User: The target is ubiquitin-fold modifier-conjugating enzyme 1, from Archaea.

Target sequence: MRTEDDLFYFLQCATVASPRDDDWLFRVKEEKYALEKFSEYLRFLEGNEWFTLGPIDERATRWKGVVNGWGYEFDMEMVLKDAYPTTPPAVRIPELMKYTDRKLDDSVLGLRICDMHMEQNFWWDEHSGIALYLKREVSYWVQSVIESMKEKGWI

Starting minibinder: MESLIERIRAVLVRFSPIQRRWLRESTDDDIFGDDDDDEDFRELDELIRQLFELLKEIEEEQQ

Predicted complex (target, then binder):
Amino acid sequence: MRTEDDLFYFLQCATVASPRDDDWLFRVKEEKYALEKFSEYLRFLEGNEWFTLGPIDERATRWKGVVNGWGYEFDMEMVLKDAYPTTPPAVRIPELMKYTDRKLDDSVLGLRICDMHMEQNFWWDEHSGIALYLKREVSYWVQSVIESMKEKGWI
Amino acid sequence: MESLIERIRAVLVRFSPIQRRWLRESTDDDIFGDDDDDEDFRELDELIRQLFELLKEIEEEQQ
């Protein structure tokens, strides 16, 4: 367990700051660096650079991008709420959300009790970051929804 | 495997203090700036490249 955390330590953030804190923009710099390095990791080591994501406002609380992988392309939106990083990022992929009742946790960890998604969110702490969330939550959620759509003949 | 994991941890020990210095010396309004000329940023990038080589070696050993 510690071994996996060490292998992907470069996806974590040292600064603990929320959007209203004075140190917020230092946290954002760490997030952007980790995202760039995760993207490089995916391209060079896995051959599947499946995402783009970048801030669209001056405080970097709203982010926009694309999931482009596994044969499909979808718009992706992300909001870093006032409680971030105590709670995980709020990620939405509207095109996929129409086809599943299973949601990415976009608010409080306690909203979902006793399912596999909530077990994954229990790993989250304030040093986790957007890149680690993409790796551990979003990638698997997207693949799961795509596979369900294929099984049902919708794609 | 354990020898490669220890080499990874040695990279991380070097990474943390450089990252802290990079952040401490950054301006808080330069989140969209280009850091290519920053010495600490280049050192961080070199450590990341070393880390990727080690992760690749671990994946190959698990084959």

Model: All structures and binding effects discussed here are computed, not measured.

User: The first candidate edits the binder's Ser16 to Asn and Glu59 to Arg. Ser16 grazes the target's Tyr9, and Glu59 its Leu45. What happens?

Model: The pair is predicted to stabilize the complex greatly, making this the current lead. Asn16 still only grazes Tyr9, but Arg59, in the second helix, rests against Leu45 and forms a salt bridge with the target's Glu46. Replacing a negative charge with a positive one there probably helps, though neither edit appears alone.

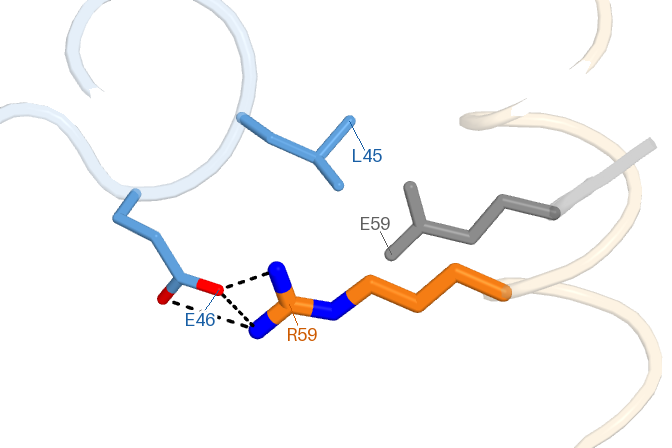
Glu59 to Arg beside the target's Leu45 and Glu46, with the old side chain gray, the new one orange and target residues blue. Throughout, dashed lines are the polar contacts of just the one model drawn; a bond that most other predictions lack is treated as absent in the text.

User: What about Arg24 to Ile, Arg59 to Asn and Gln62 to Lys? Arg24 touches the target's Phe26, Arg59 its Leu45 and Glu46, and Gln62 nothing consistently.

Model: These are expected to hurt badly, and no reliable binding arrangement emerges. Asn is short and neutral, so losing the salt bridge is one plausible cause.

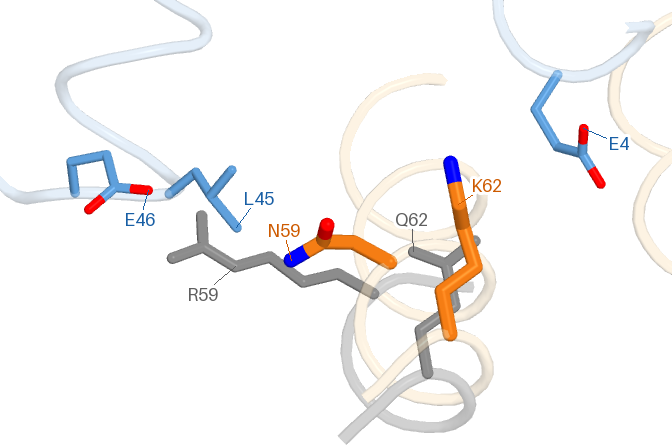
Arg59 to Asn and Gln62 to Lys, with the target's Glu4, Leu45 and Glu46.

User: And Gln19 to Trp, Ile31 to Trp and Glu53 to Leu? Gln19 contacts the target's Tyr33, Ile31 its Lys29, and Glu53 brushes its Phe44.

Model: The set is predicted to be very harmful. Trp19 adds the target's Gln12, Cys13 and Ala14, Trp31 adds its Lys32, and Leu53 stays peripheral. However, the binder's Leu12 loses the target's Phe10, and Leu23 and Arg24 lose its Phe26. The bulky rings may displace the first helix.

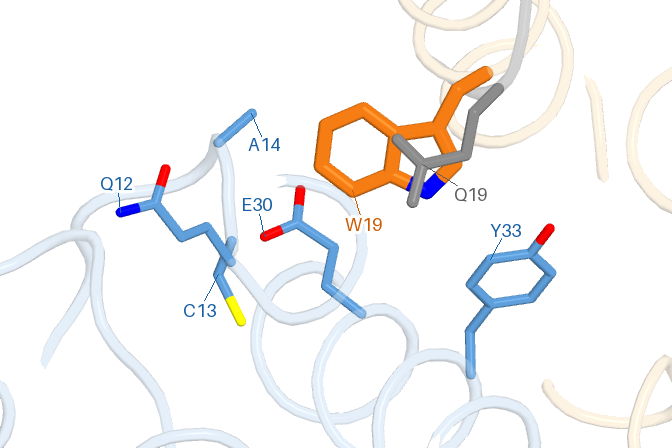
Gln19 to Trp amid the target's Gln12, Cys13, Ala14, Glu30 and Tyr33.

User: How do Asn16 to Asp and Arg59 to Gln fare? Asn16 skims the target's Tyr9, while Arg59 holds its Leu45 and Glu46.

Model: They are expected to reduce affinity sharply. Asp16 gains a hydrogen bond to Tyr9, but Gln59 hardly reaches Leu45 and forms no salt bridge. This again suggests a long, positive side chain suits position 59.

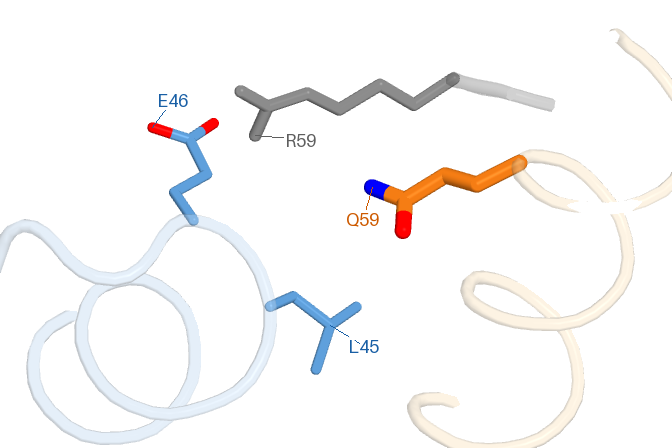
Arg59 to Gln near the target's Leu45 and Glu46.

User: Consider Phe15 to Leu, Leu23 to Ile and Phe52 to Asn. Phe15 touches the target's Tyr33. Leu23 meets its Phe26, Lys29, Glu30 and Tyr33, and Phe52 nestles among its Phe10, Glu40, Tyr41 and Phe44.

Model: Together they are predicted to destabilize the complex severely, leaving the binder's placement uncertain. A small, polar Asn probably cannot fill the largely aromatic site around position 52.

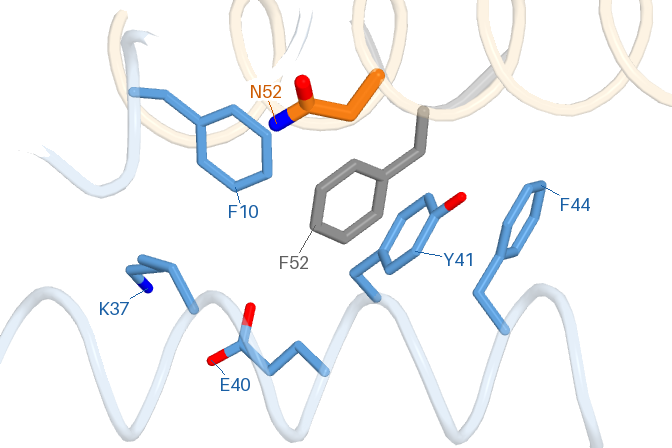
Phe52 to Asn, overlaid on the earlier pose, with the target's Phe10, Tyr41 and Phe44.

User: What of Arg24 to Gln, Phe52 to Gln and Lys56 to Asp? Arg24 lies against the target's Phe26, Phe52 occupies that aromatic site, and Lys56 touches the target's Phe44.

Model: This combination is expected to hurt greatly, with no dependable docking. Gln52 lacks the ring, and Asp56 is shorter and reverses a charge, so either could contribute.

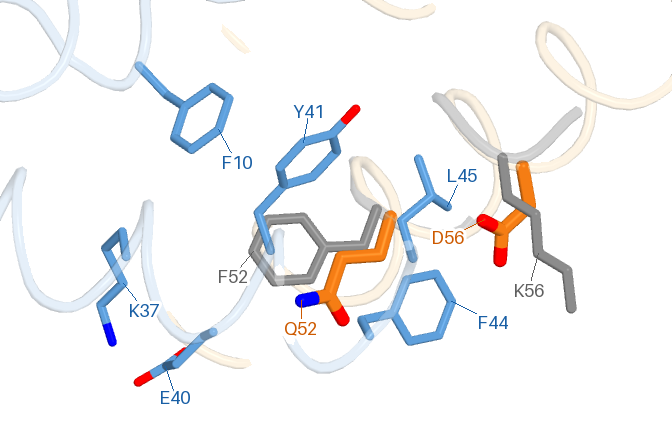
Phe52 to Gln and Lys56 to Asp, overlaid on the earlier pose, with the target's Phe10, Tyr41 and Phe44.

User: Suppose the edits are Thr27 to Trp, Phe52 to Arg and Leu55 to Ile. Thr27 brushes the target's Lys29, Phe52 sits by its Phe10 and Tyr41, and Leu55 contacts its Leu7 and Tyr41.

Model: They are predicted to be very harmful, and the binder finds no convincing position. Burying a charge among aromatic rings is likely costly, and Ile favors a helix less than Leu does.

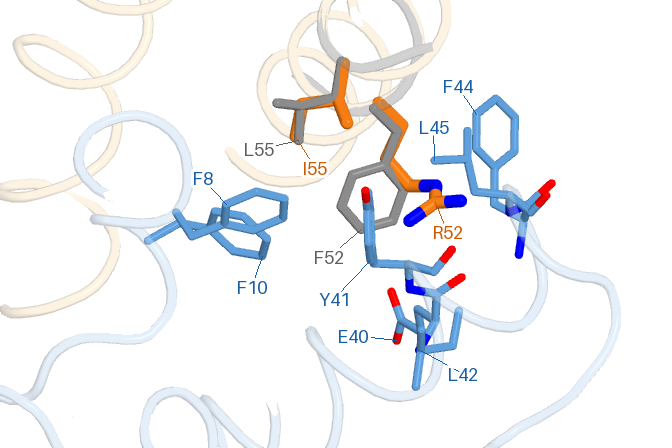
Phe52 to Arg and Leu55 to Ile, overlaid on the earlier pose, with the target's Phe10, Tyr41 and Phe44.

User: How about Leu12 to Ala, Phe15 to Thr and Asn16 to Asp? Leu12 covers the target's Tyr9 and Phe10, Phe15 its Tyr33, and Asn16 skims Tyr9.

Model: These are expected to reduce affinity. Ala12 keeps only Tyr9, Thr15 leaves Tyr33 and hydrogen-bonds to Tyr9, and Asp16 has no lasting partner. The smaller side chains probably give up too much nonpolar contact.

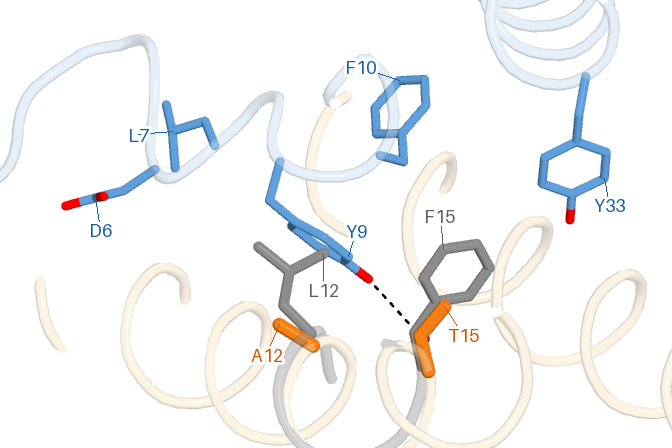
Leu12 to Ala and Phe15 to Thr, with the target's Tyr9, Phe10 and Tyr33.

User: And Leu12 to Pro, Phe52 to Met and Arg59 to Asn? Leu12 and Phe52 both touch the target's Phe10, and Arg59 pairs with its Glu46.

Model: The complex is predicted to be strongly destabilized, with no trustworthy arrangement. Proline may disrupt the first helix, while the second loses both a ring and a positive charge.

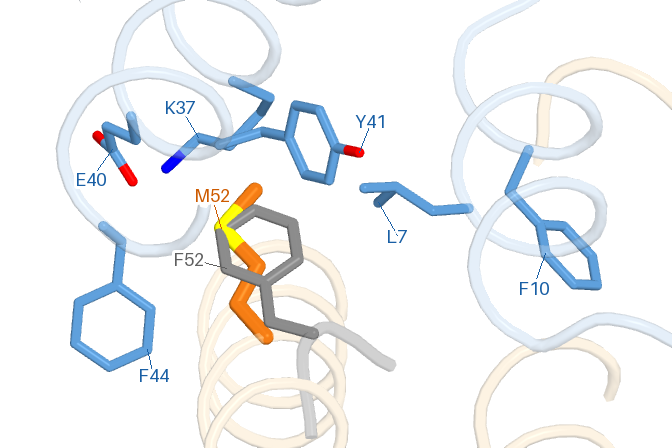
Phe52 to Met among the target's Phe10, Glu40, Tyr41 and Phe44.

User: In the binder's loop, what do Asp28 to Gly and Phe32 to Tyr do? Asp28 grazes the target's Lys29, and Phe32 rests on its Lys32, Tyr33 and Glu36.

Model: The pair is expected to hurt considerably. Gly28 brushes the target's Leu25, and Tyr32 makes only glancing contact with its Lys32, Pro55, Asp57 and Glu58. The added hydroxyl or glycine's flexibility may unseat the loop.

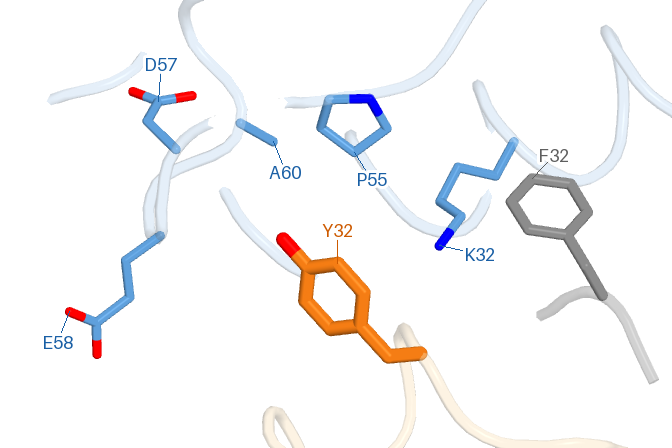
Phe32 to Tyr, with the old binder overlaid on the new pose, near the target's Lys32, Pro55, Asp57 and Glu58.

User: Take Phe15 to Tyr, Phe32 to Leu and Phe52 to His. Phe15 and Phe32 both touch the target's Tyr33, and Phe52 fills the site by its Tyr41.

Model: This trio is predicted to be highly harmful, and no clear binding mode appears. His keeps a ring at position 52, but perhaps one too small and polar.

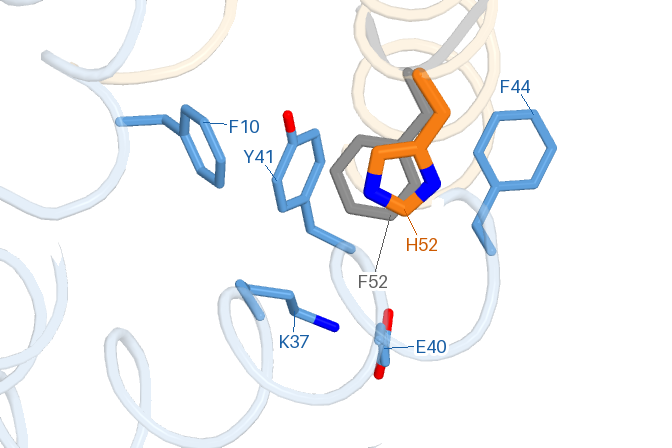
Phe52 to His, overlaid on the earlier pose, with the target's Phe10, Tyr41 and Phe44.

User: What about Arg20 to Phe, Asp45 to Glu and Lys56 to Arg? Arg20 brushes the target's Ala14, Asp45 has no consistent partner, and Lys56 touches the target's Phe44.

Model: They are expected to enhance affinity, and the current lead now includes them. Phe20 lies against the target's loop at Gln12, Cys13 and Ala14, Arg56 touches its Phe44 and Leu45, and Glu45 remains unpaired. The binder's Arg59 also gains a hydrogen bond to Leu45's backbone. Broader contact on both helices may explain the gain.

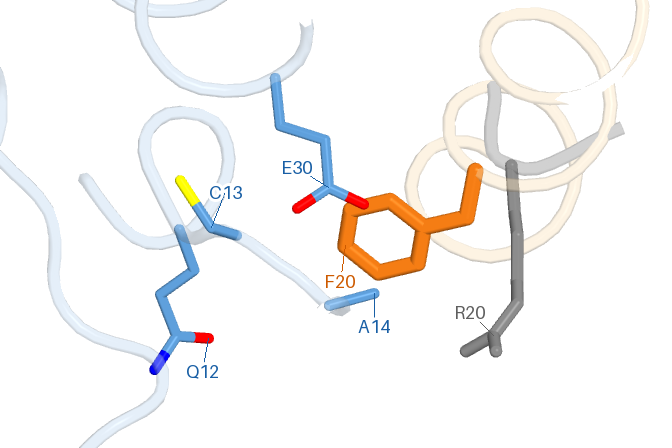
Arg20 to Phe beside the target's Gln12, Cys13 and Ala14.

User: And Leu12 to Phe with Phe52 to Met? Leu12 now touches the target's Leu7 and Phe10, and Phe52 its Phe10, Glu40, Tyr41 and Phe44.

Model: The pair is predicted to destabilize the complex markedly. Phe12 trades Leu7 for the target's Tyr9, while Met52 keeps only Phe10 and Tyr41. The binder's Phe20 also loses the target's Cys13 and Ala14. Met may underfill its site, and Phe12 may crowd the first helix.

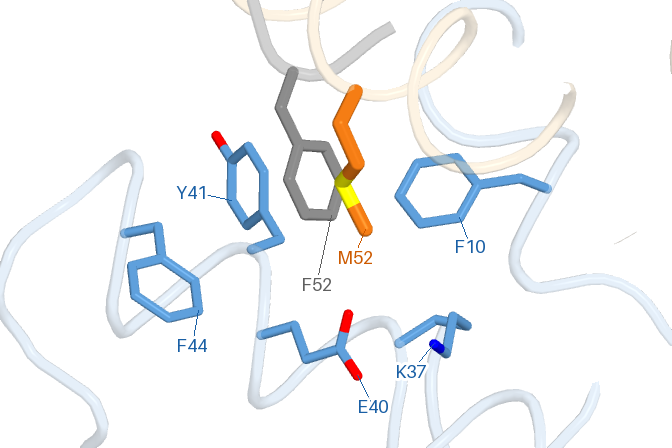
Phe52 to Met, with the target's Phe10, Glu40, Tyr41 and Phe44.

User: How do Gln19 to Ala, Leu23 to Ile and Asp28 to Gly compare? Gln19 touches the target's Tyr33. Leu23 contacts its Glu30 and Tyr33 and makes a backbone hydrogen bond to its Lys29, which Asp28 grazes.

Model: They are expected to hurt. Ala19 and Ile23 retain Tyr33, Ile23 also touches Lys29 and Glu30, and the backbone bond to Lys29 now comes from Gly28. Arg59 loses its bond to the target's Leu45, but these modest shifts offer no clear explanation.

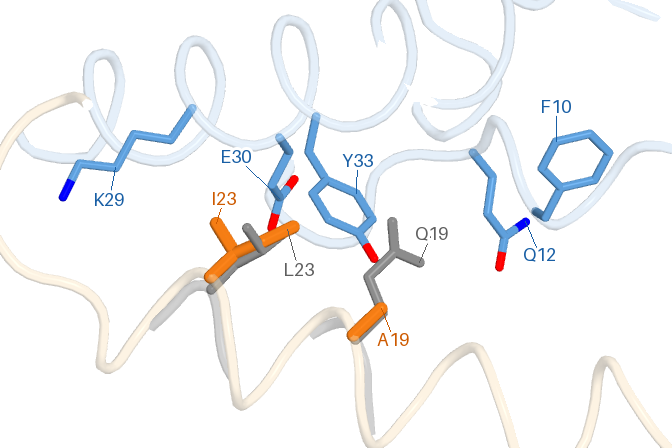
Leu23 to Ile and Gln19 to Ala, with the target's Lys29, Glu30 and Tyr33.

User: What follows from Trp22 to Ile, Ser26 to Asp and Gln62 to Glu? Trp22 leans on the target's Tyr33, Ser26's backbone hydrogen-bonds to its Lys29, and Gln62 skims its Glu4.

Model: The set is predicted to be very harmful. Asp26 forms a salt bridge with Lys29, but Ile22 loses Tyr33, and Glu62 sits near the like-charged Glu4. The binder's Ile31 and Phe32 also lose contacts. These costs probably outweigh the new bridge.

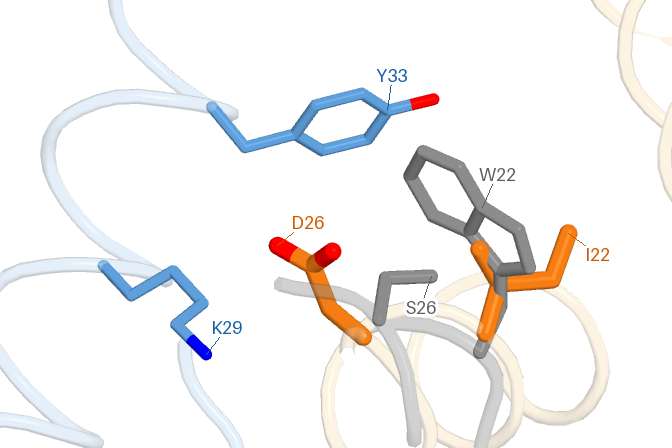
Ser26 to Asp and Trp22 to Ile, with the target's Lys29 and Tyr33.

User: And Leu12 to Ile, Ser26 to Gln and Asp34 to Met? Leu12 contacts the target's Leu7 and Phe10, Ser26 bonds to its Lys29, and Asp34 has no regular partner.

Model: These are predicted to be helpful and join the current lead. Ile12 keeps Leu7 and Phe10 while adding the target's Tyr9, Gln26 preserves the backbone bond, and Met34 stays off the interface. The binder's Gln19 gains a hydrogen bond to Phe10's backbone. Ile may fit more snugly, though its effect is not isolated.

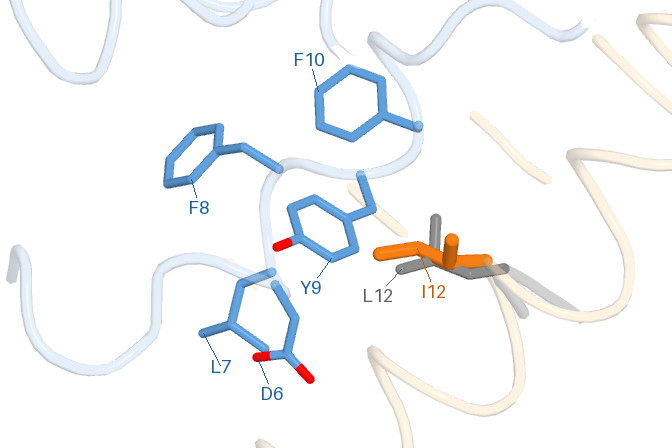
Leu12 to Ile beside the target's Leu7, Tyr9 and Phe10.

User: Which design is best overall?

Model: That last candidate, which is expected to enhance affinity greatly over the start. It carries Ile12, Asn16, Phe20, Gln26, Met34, Glu45, Arg56 and Arg59.

Final sequence: MESLIERIRAVIVRFNPIQFRWLREQTDDDIFGMDDDDEDFRELEELIRQLFELLREIREEQQ

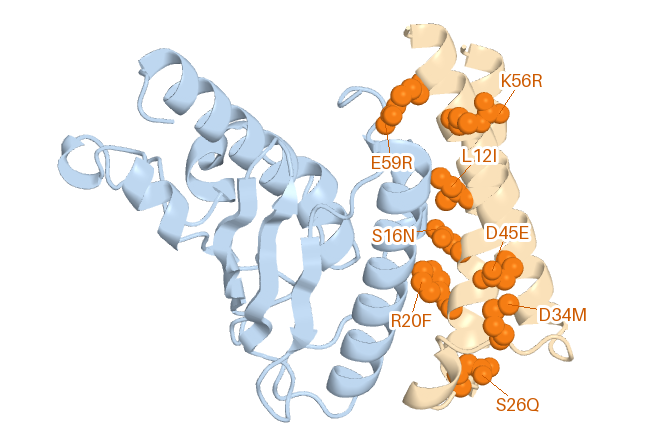
The final complex, with the target pale blue, the binder pale orange and side chains that differ from the start as orange spheres.

User: What does this target want from a binder?

Model: Since the edits come in groups, individual preferences are inferences. On the second helix, the predictions favor Phe52 among the target's Phe10, Tyr41 and Phe44, and a long, positive Arg59 beside its Glu46. Every candidate replacing either is expected to hurt greatly.

On the first helix, they favor a medium-sized aliphatic residue at position 12 against the target's Leu7, Tyr9 and Phe10, and Phe20 against its loop at Gln12 to Ala14. Phe15, Gln19, Trp22 and Leu23 surround the target's Tyr33, while the binder's loop offers a backbone hydrogen bond to Lys29 and sets Phe32 against Lys32 and Glu36.

They disfavor polar or flexible replacements at 52, short or neutral ones at 59, and Ala, Pro or Phe at 12. Shrinking the aromatics at 15 and 22, or placing Gly at 28, also looks risky, as does any edit that gains a hydrogen bond or salt bridge at the expense of nonpolar contact.